Refining an antibody Fv against Streptococcus chorismate mutase

The target is chorismate mutase from Streptococcus, an enzyme of aromatic amino acid biosynthesis. The site is a mostly helical surface that mixes hydrophobic, polar and charged side chains.

Target sequence, possibly one domain of the protein: MNLEQLRRELDFVDVQLVILLEKRMDLVNQIAAYKKREQIDVLNRKRETSILEMVSTNIQNTDYEKTILETFESIMTHSRLYQYQRLANDKD

Starting antibody Fv: VH: EVQLVESGGGLVQPGGSLRLSCAASGFTLRYRIIHWVRQAPGQGLEWVAYIFAFVGDTSYADSVKGRFTISADTSKNTAYLQMNSLRAEDTAVYYCARLGRAPNGLGPARDLAYWGQGTLVTVSS VL: DIQMTQSPSSLSASVGDRVTITCRASQSIGDDLAWYQQKPGKAPKLLIYSASTLQSGVPSRFSGSRSGTDFTLTISSLQPEDFATYYCQQYDVYSLRFTFGQGTKVEIK

Co-folded model of the target and the binder:
């Protein structure tokens, strides 16, 4: 497979990642609405530990472990920032 | 080739201290939760503590909270259990353990697939 | 914390017998239950995870099932190597704590 073909396959994978990230953000949005209604704190350190543990136990190629875990940590950090911003905007 | 090797057990008087080590090989300890589980002579298994070094999260059973401290040195791929103010009821074999890898689509791993051989701590006057 | 009530505490059975061990969770835990076998002087060995899934290399005479908060480990035809103590174990994904049943010692007559 040449470089152009590899890049086209990567483009396809990246589009699938965008679709999944949007679905994930839709769920984050629904969770944020639930937390606001029920007055539940945004940060749950044990839940975030649990998610990262699930990620680590589902990685098949351990060469990717650092990269995938750091990527998921970033996803969760940005999701948390989004939830904080959403709650702050609603108070205004 | 995942291996966990405990060390540092021994005889200690009540009120004393010991530090247990859990040397890990075959995986990067920083990216996995390490658990300590103990078993008193003739008794069942009791969960003691965990550490997830990647995010710095720890937790302790109520029976040891305030007396035990779990830590890790990721450069040595080793977890530690510092046990202070030891009591006779802390007498046990101490195991370190780690979750297995769950197949995708069958649910997350919730089981301790990897255990060390254990190290005996005896607290006796 | 979730309590796991395991029964019986011990039993005696003959080779070939069907053996049943139960665990009850104090609240709903779905299928998040594992079964372990422990022989004297050895670390526990995982038999079953997710309530009913056999770990690789475990003989098919072992099986697990769930009805609500009641979980069952069954040995369909007891073998001499099955002399051991059996533990159920729950992992709470919210507290990240393990809770073990008290154990069931299986003695072969």
């Amino acid at each position: 497979m040449n470089l152009e073909q590899l890049r086209r396959e990567l483009d396809f994978v990246d589009v699938q990642l965008v679709i999944l990230l949007e679905k994930r953000m839709d769920l984050v949005n629904q969770i944020a609405a639930y937390k606001k209604r029920e007055q539940i704190d945004v940060l749950n350190r044990k839940r975030e530990t649990s998610i990262l543990e699930m990620v680590s136990t589902n990685i098949q190629n351990t060469d990717y472990e650092k990269t995938i875990l750091e990527t998921f940590e970033s996803i969760m950090t940005h999701s948390r920032l989004y939830q904080y911003q959403r709650l702050a905007n609603d108070k205004d | 080739e995942v291996q966990l090797v405990e060390s540092g057990g021994g005889l200690v008087q009540p009120g004393g201290s010991l530090r247990l080590s859990c040397a890990a090989s075959g995986f990067t300890l920083r990216y996995r939760i390490i658990h300590w589980v103990r078993q008193a002579p003739g008794q069942g298994l009791e969960w003691v503590a965990y550490i997830f070094a990647f995010v710095g999260d720890t937790s302790y059973a109520d029976s040891v909270k305030g007396r035990f401290t779990i830590s890790a040195d990721t450069s040595k791929n080793t977890a530690y259990l510092q046990m202070n103010s030891l009591r006779a009821e802390d007498t046990a074999v101490y195991y370190c353990a780690r979750l297995g890898r769950a197949p995708n689509g069958l649910g997350p791993a919730r089981d301790l697939a990897y255990w060390g051989q254990g190290t005996l701590v005896t607290v006796s006057s | 914390d979730i309590q796991m009530t395991q029964s019986p505490s011990s039993l005696s059975a003959s080779v070939g017998d069907r053996v049943t061990i139960t665990c009850r969770a104090s609240q709903s835990i779905g299928d998040d239950l594992a079964w372990y076998q422990q022989k004297p002087g050895k670390a526990p060995k995982l038999l079953i995870y997710s309530a009913s899934t056999l770990q690789s290399g475990v003989p098919s005479r072992f099986s697990g099932s769930r009805s609500g908060t009641d979980f069952t480990l069954t040995i369909s035809s007891l073998q001499p190597e099955d002399f051991a103590t059996y533990y159920c174990q729950q992992y709470d994904v919210y507290s990240l704590r393990f809770t073990f049943g008290q154990g069931t010692k299986v003695e072969i007559k």

Everything said here about structures, outcomes and binding comes from computed predictions, not measurements. Antibody residues are marked HC (heavy chain) or LC (light chain), and unmarked residues belong to the target. Numbering is sequential along each chain.

At the start, HC Y31 in CDR-H1 and HC F52 and HC F54 in CDR-H2 cover the surface around L52 and L69, while HC Y50 and HC D57 make polar contacts near K46. CDR-H3 lies over E53, M54 and T57, and CDR-L3 reaches T49, S50 and E53. Each variant is built on and compared with the working design, the best one so far.

1. HC A109P/A113Q, both in CDR-H3, ranks better and becomes the working design. The proline rests on T57 as the alanine did, while HC position 113 has no stable target contact before or after. Elsewhere, HC D57 gains a salt bridge to K46 and HC R32 loses one to E65. Proline may steady the loop, but neither replacement can be credited alone.

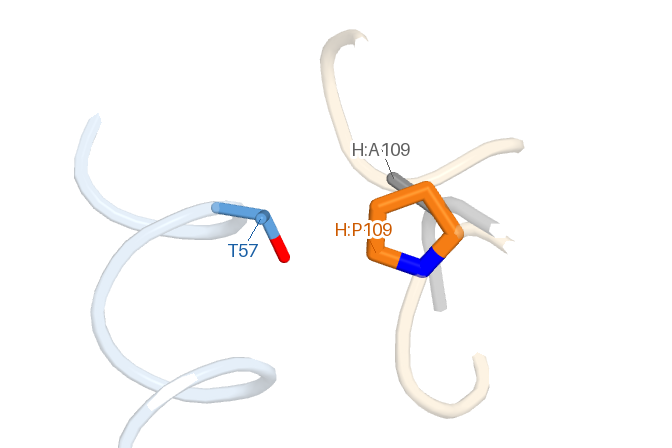
HC A109P beside T57, with the old side chain gray, the new one orange and target residues blue. Dashes in these pictures mark polar contacts in a single prediction; the description keeps to bonds found in a majority of the models.

2. HC Y50F/F52V, in CDR-H2, is predicted to be severely damaging. HC Y50 loses the hydroxyl that can hydrogen-bond to K46, and HC F52 gives up the ring lying against T49 and L52. The variant cannot be placed reliably on the target, so its contacts are unknown.

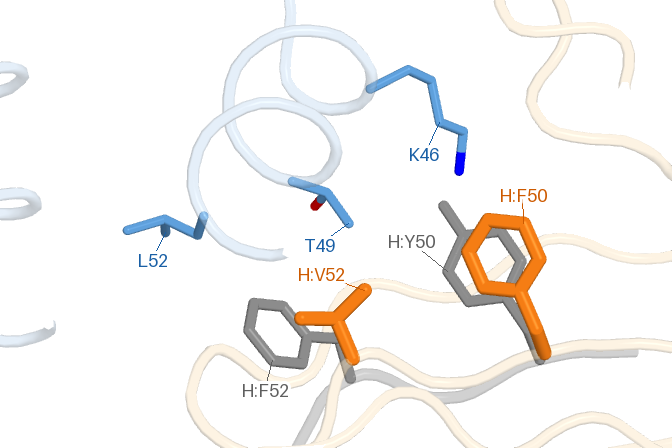
HC Y50F/F52V laid onto the earlier design's pose, with K46, T49 and L52.

3. HC F52W/T58S, in the same loop, ranks far worse, and no dependable binding pose emerges. HC T58 bonds to K46 through its backbone, which serine could also do. Tryptophan may be too bulky for the space beside T49 and L52, although the pairing leaves the cause open.

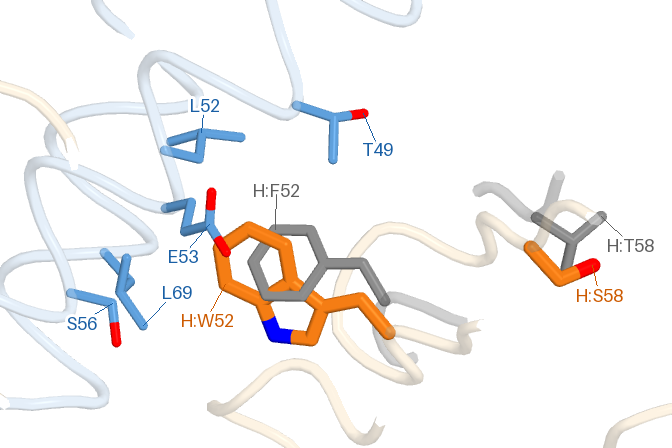
HC F52W/T58S with T49, L52, E53, S56 and L69.

4. HC Y31R/LC S95P is predicted to bind far worse. In the working design, HC Y31 lies against E65 and L69, while LC S95 only grazes K46. The variant's placement is uncertain. Arginine may be a poor substitute for a flat ring, or proline may distort CDR-L3.

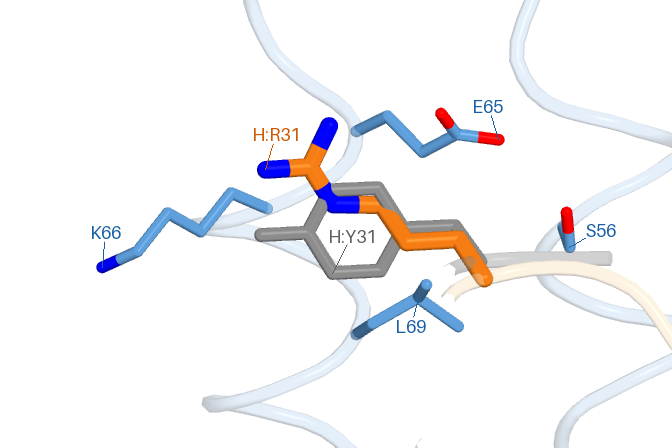
HC Y31R with S56, E65, K66 and L69.

5. LC Y91V, in CDR-L3, is expected to hurt. The tyrosine contacts E53 in the starting design, but in this comparison neither it nor valine holds a stable contact. HC P108 loses its packing against M54. Direct contacts do not explain the result, and the ring may help support neighboring loops.

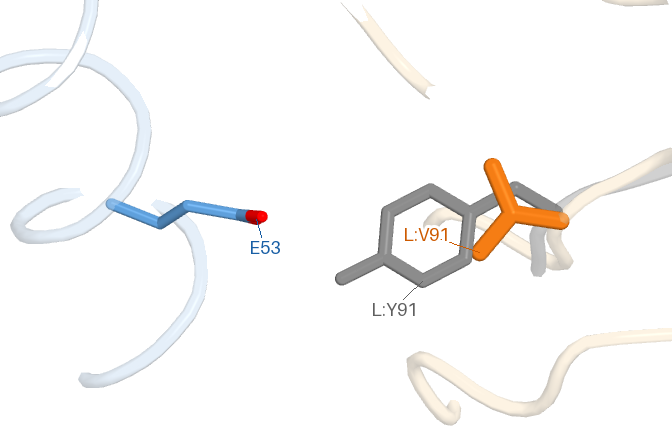
LC Y91V beside E53.

6. HC F54W/G105L ranks worse. Tryptophan keeps the phenylalanine's contacts with L69, E70 and E73, reaches K66 and hydrogen-bonds to E73, but leaves L52. In CDR-H3, the glycine brushes N58 whereas leucine finds no lasting partner. A new hydrogen bond may not repay lost hydrophobic packing, though the loop could also miss its flexible glycine.

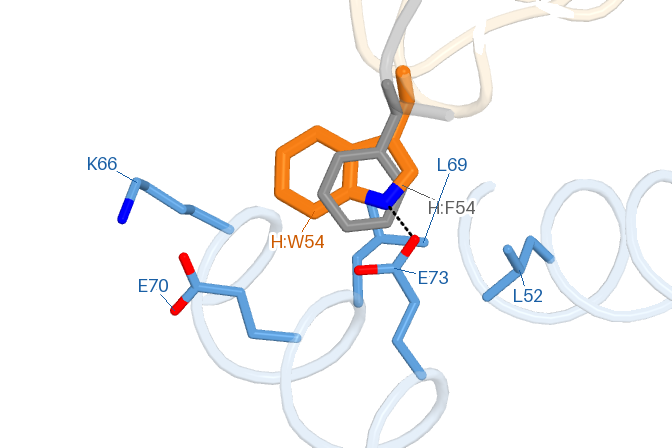
HC F54W with L52, K66, L69, E70 and E73.

7. HC Y31D/Y50Q is predicted to be strongly deleterious. The aspartate retains the backbone hydrogen bond to S56 and the contact with L69, but puts a negative charge beside E65, where the ring used to lie. The glutamine hardly reaches K46, losing the tyrosine's hydrogen bond and packing. Charge repulsion is a plausible contributor.

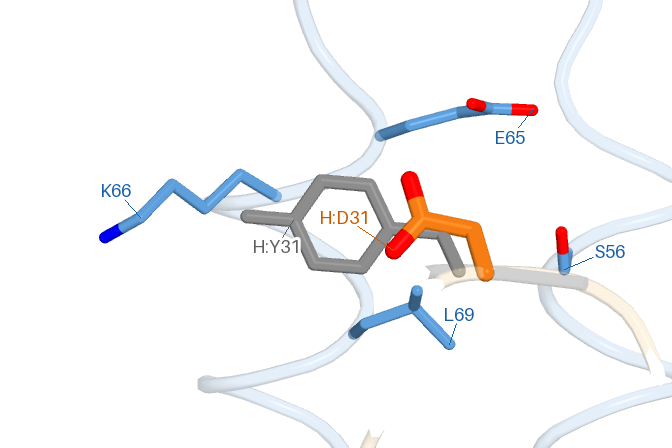
HC Y31D with S56, E65, K66 and L69.

8. HC P108R, in CDR-H3, is predicted to bind better and is carried forward. Proline contacts only M54. Arginine keeps that contact, lies along S50 and hydrogen-bonds to both its side chain and backbone. Packing also grows elsewhere, including HC F52 against E53 and HC A102 against N58. Arginine seems to suit this spot because its long hydrocarbon stem can cover methionine while its tip donates hydrogen bonds.

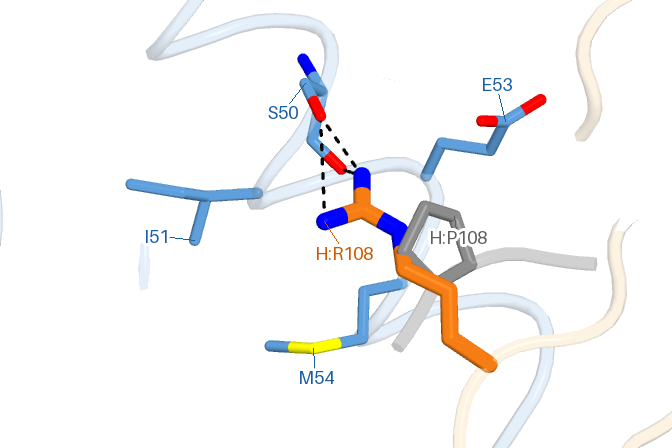
HC P108R with S50, I51, E53 and M54.

9. HC I33N/R108V ranks far worse. In CDR-H1, asparagine trades isoleucine's packing against E53 for a hydrogen bond. The short valine loses the arginine's bonds to S50 and scarcely meets M54. This fits a need for reach at HC position 108, but both replacements may contribute.

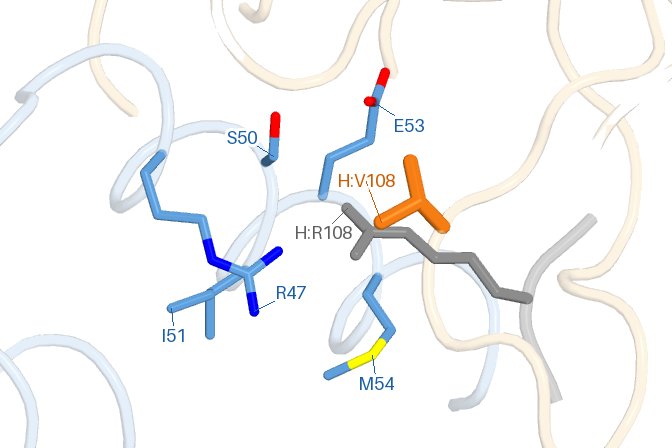
HC R108V with R47, S50, I51, E53 and M54.

10. LC L96Q, in CDR-L3, is predicted to be neutral. Leucine touches K46, T49 and S50, whereas glutamine retains only T49. Other contacts shift in both directions, and a new backbone hydrogen bond from HC T58 to K46 may offset some of the loss. The working design keeps leucine.

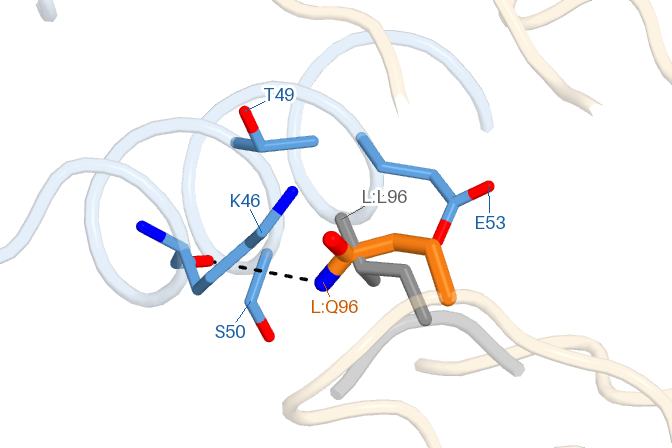
LC L96Q with K46, T49, S50 and E53.

11. HC D57P/LC Y91A is expected to hurt badly. It removes side chains that both hydrogen-bond and pack, HC D57 at T49 and LC Y91 at E53. Proline may also strain CDR-H2. With no trustworthy pose for the variant, these possible causes cannot be separated.

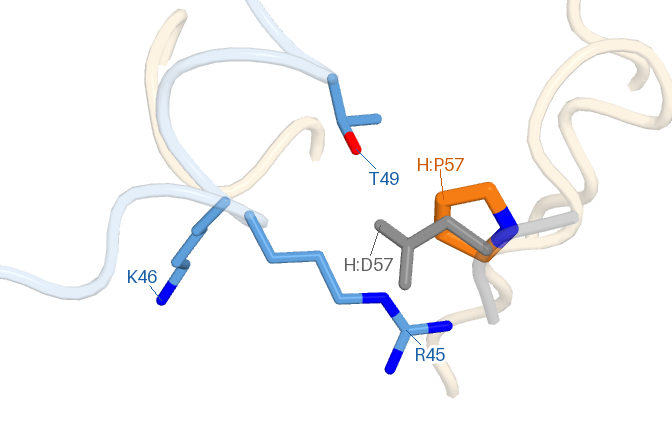
HC D57P with R45, K46 and T49.

12. HC R32Q/V55D is predicted to be tolerated, ranking about the same, and is not kept. In CDR-H1, glutamine hydrogen-bonds to S56, which arginine only skims. In CDR-H2, aspartate exchanges valine's contact with L52 for contacts with R45 and T49. HC R101 gains a salt bridge to E65, but HC D57 loses its hydrogen bond to T49 and HC F52 leaves E53. The gains and losses appear to cancel.

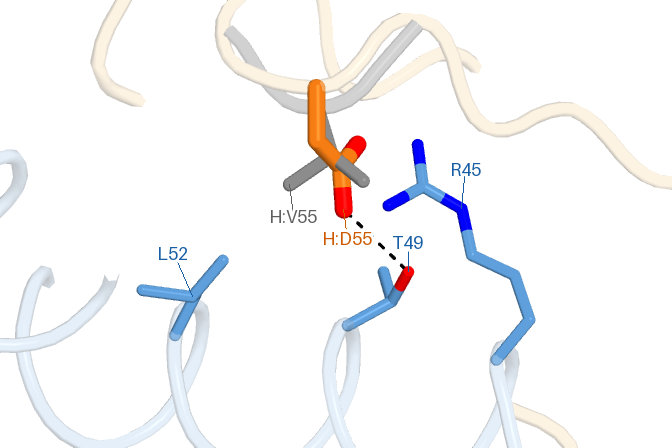
HC V55D with R45, T49 and L52.

13. LC Y91N is predicted to bind worse. In the current working design, the tyrosine lies against E53 and hydrogen-bonds to it, while asparagine makes no consistent contact. HC R108 also loses its bond to the S50 backbone. As with valine, a smaller residue here disturbs HC position 108, suggesting that the ring helps position CDR-H3.

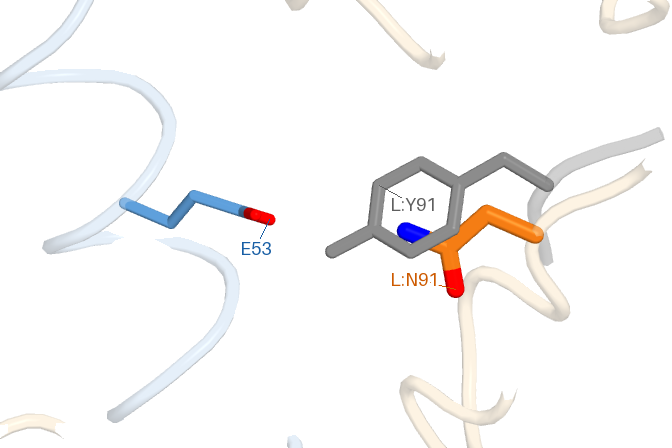
LC Y91N beside E53.

14. HC Y31E/F54S ranks far worse. It removes the rings that together cover L52, E65, K66, L69, E70 and E73, and the variant has no reliable pose. Lost packing is a likely cause, perhaps compounded by bringing glutamate toward an acidic surface.

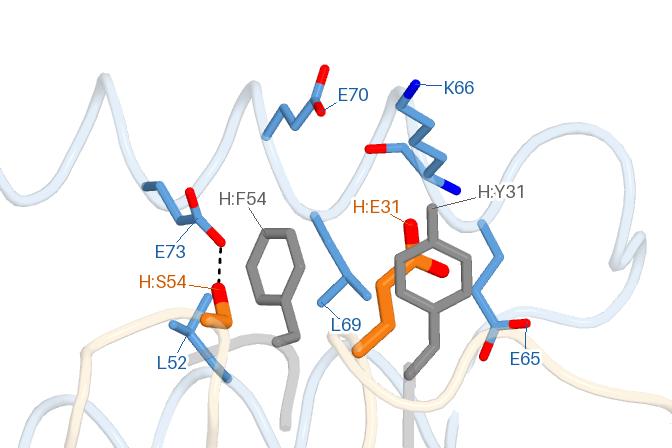
HC Y31E/F54S with L52, E65, K66, L69, E70 and E73.

15. HC Y50H/LC Y94D is predicted to be beneficial, and both replacements enter the working design. Histidine gives up the tyrosine's hydrogen bond and only grazes K46. In CDR-L3, the old tyrosine brushes K46 and R47, and the aspartate just K46. HC D57 gains packing against K46. These contacts do not clearly explain the gain, though a negative charge near this basic patch may help.

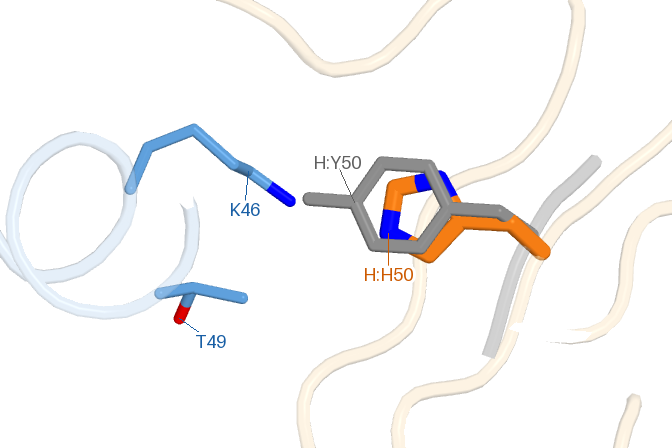
HC Y50H with K46 and T49.

16. HC Y31D/D57N is predicted to be highly damaging. Aspartate again sits close to E65, this time losing the backbone bond to S56 and the contact with K66. Asparagine stays against T49 but loses the packing and salt bridge that HC D57 makes with K46. The pair probably adds a repulsion while removing an attraction.

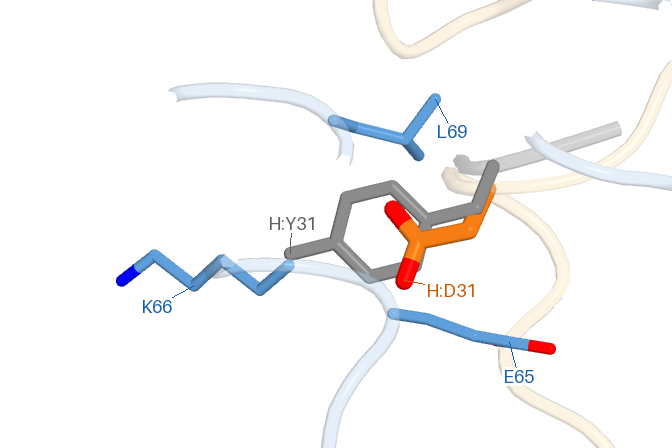
HC Y31D with E65, K66 and L69.

17. HC Y31G/R101G ranks worse. Glycine at HC position 31 preserves the backbone bond to S56 but has no side chain to cover E65, K66 and L69. In CDR-H3, HC position 101 touches the target only lightly before and after. The missing ring is the more visible loss, although added loop flexibility could matter too.

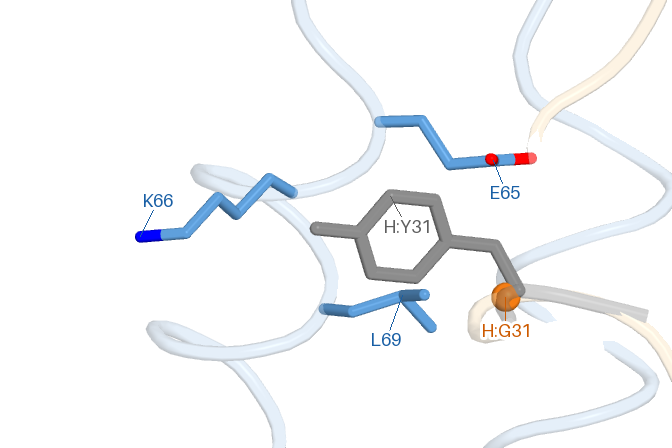
HC Y31G with E65, K66 and L69.

18. HC P109D is predicted to bind far worse. Proline sits against T57, while aspartate holds no stable contact. Its neighbors suffer too: HC G107 loses a backbone hydrogen bond to N58, and HC R108 loses its bond to the S50 backbone. This suggests that a compact, nonpolar residue here helps seat the surrounding stretch of CDR-H3.

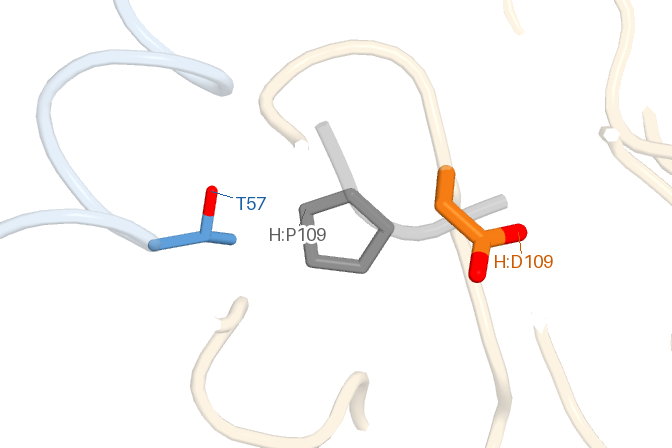
HC P109D beside T57.

The best design overall is variant 15, which carries HC Y50H/P108R/A109P/A113Q and LC Y94D. It ranks far better than the start, and its interface is predicted with moderate confidence.

Final sequence: VH: EVQLVESGGGLVQPGGSLRLSCAASGFTLRYRIIHWVRQAPGQGLEWVAHIFAFVGDTSYADSVKGRFTISADTSKNTAYLQMNSLRAEDTAVYYCARLGRAPNGLGRPRDLQYWGQGTLVTVSS VL: DIQMTQSPSSLSASVGDRVTITCRASQSIGDDLAWYQQKPGKAPKLLIYSASTLQSGVPSRFSGSRSGTDFTLTISSLQPEDFATYYCQQYDVDSLRFTFGQGTKVEIK

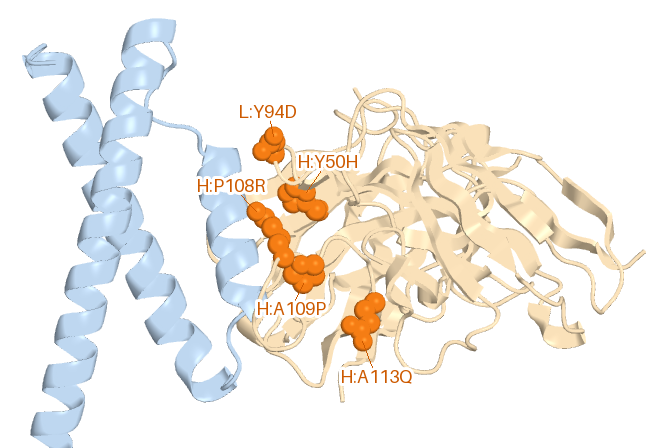
The whole final complex, with the target pale blue, the antibody pale orange and side chains that differ from the start as orange spheres.

For this target, the predictions favor aromatic cover around L52 and L69, supplied by HC Y31, HC F52 and HC F54. Every variant that alters these rings ranks lower, although each also carries a second replacement. Near K46, they favor acidic residues: HC D57 for its salt bridge, and possibly LC D94, introduced together with HC H50.

Single replacements give the clearest guidance. HC position 108 favors arginine, which in the final model spans S50 and M54 and forms a salt bridge with E53, despite the like charge of nearby R47. HC position 109 favors proline over aspartate against T57, and LC position 91 favors tyrosine over valine or asparagine beside E53.

The predictions argue against shrinking the interface rings or placing an acid at HC position 31 beside E65, and give no support to tryptophan at HC positions 52 or 54. They also caution against judging a design by one attractive contact, since the salt bridge from HC R32 to E65 reappears in several variants that rank worse.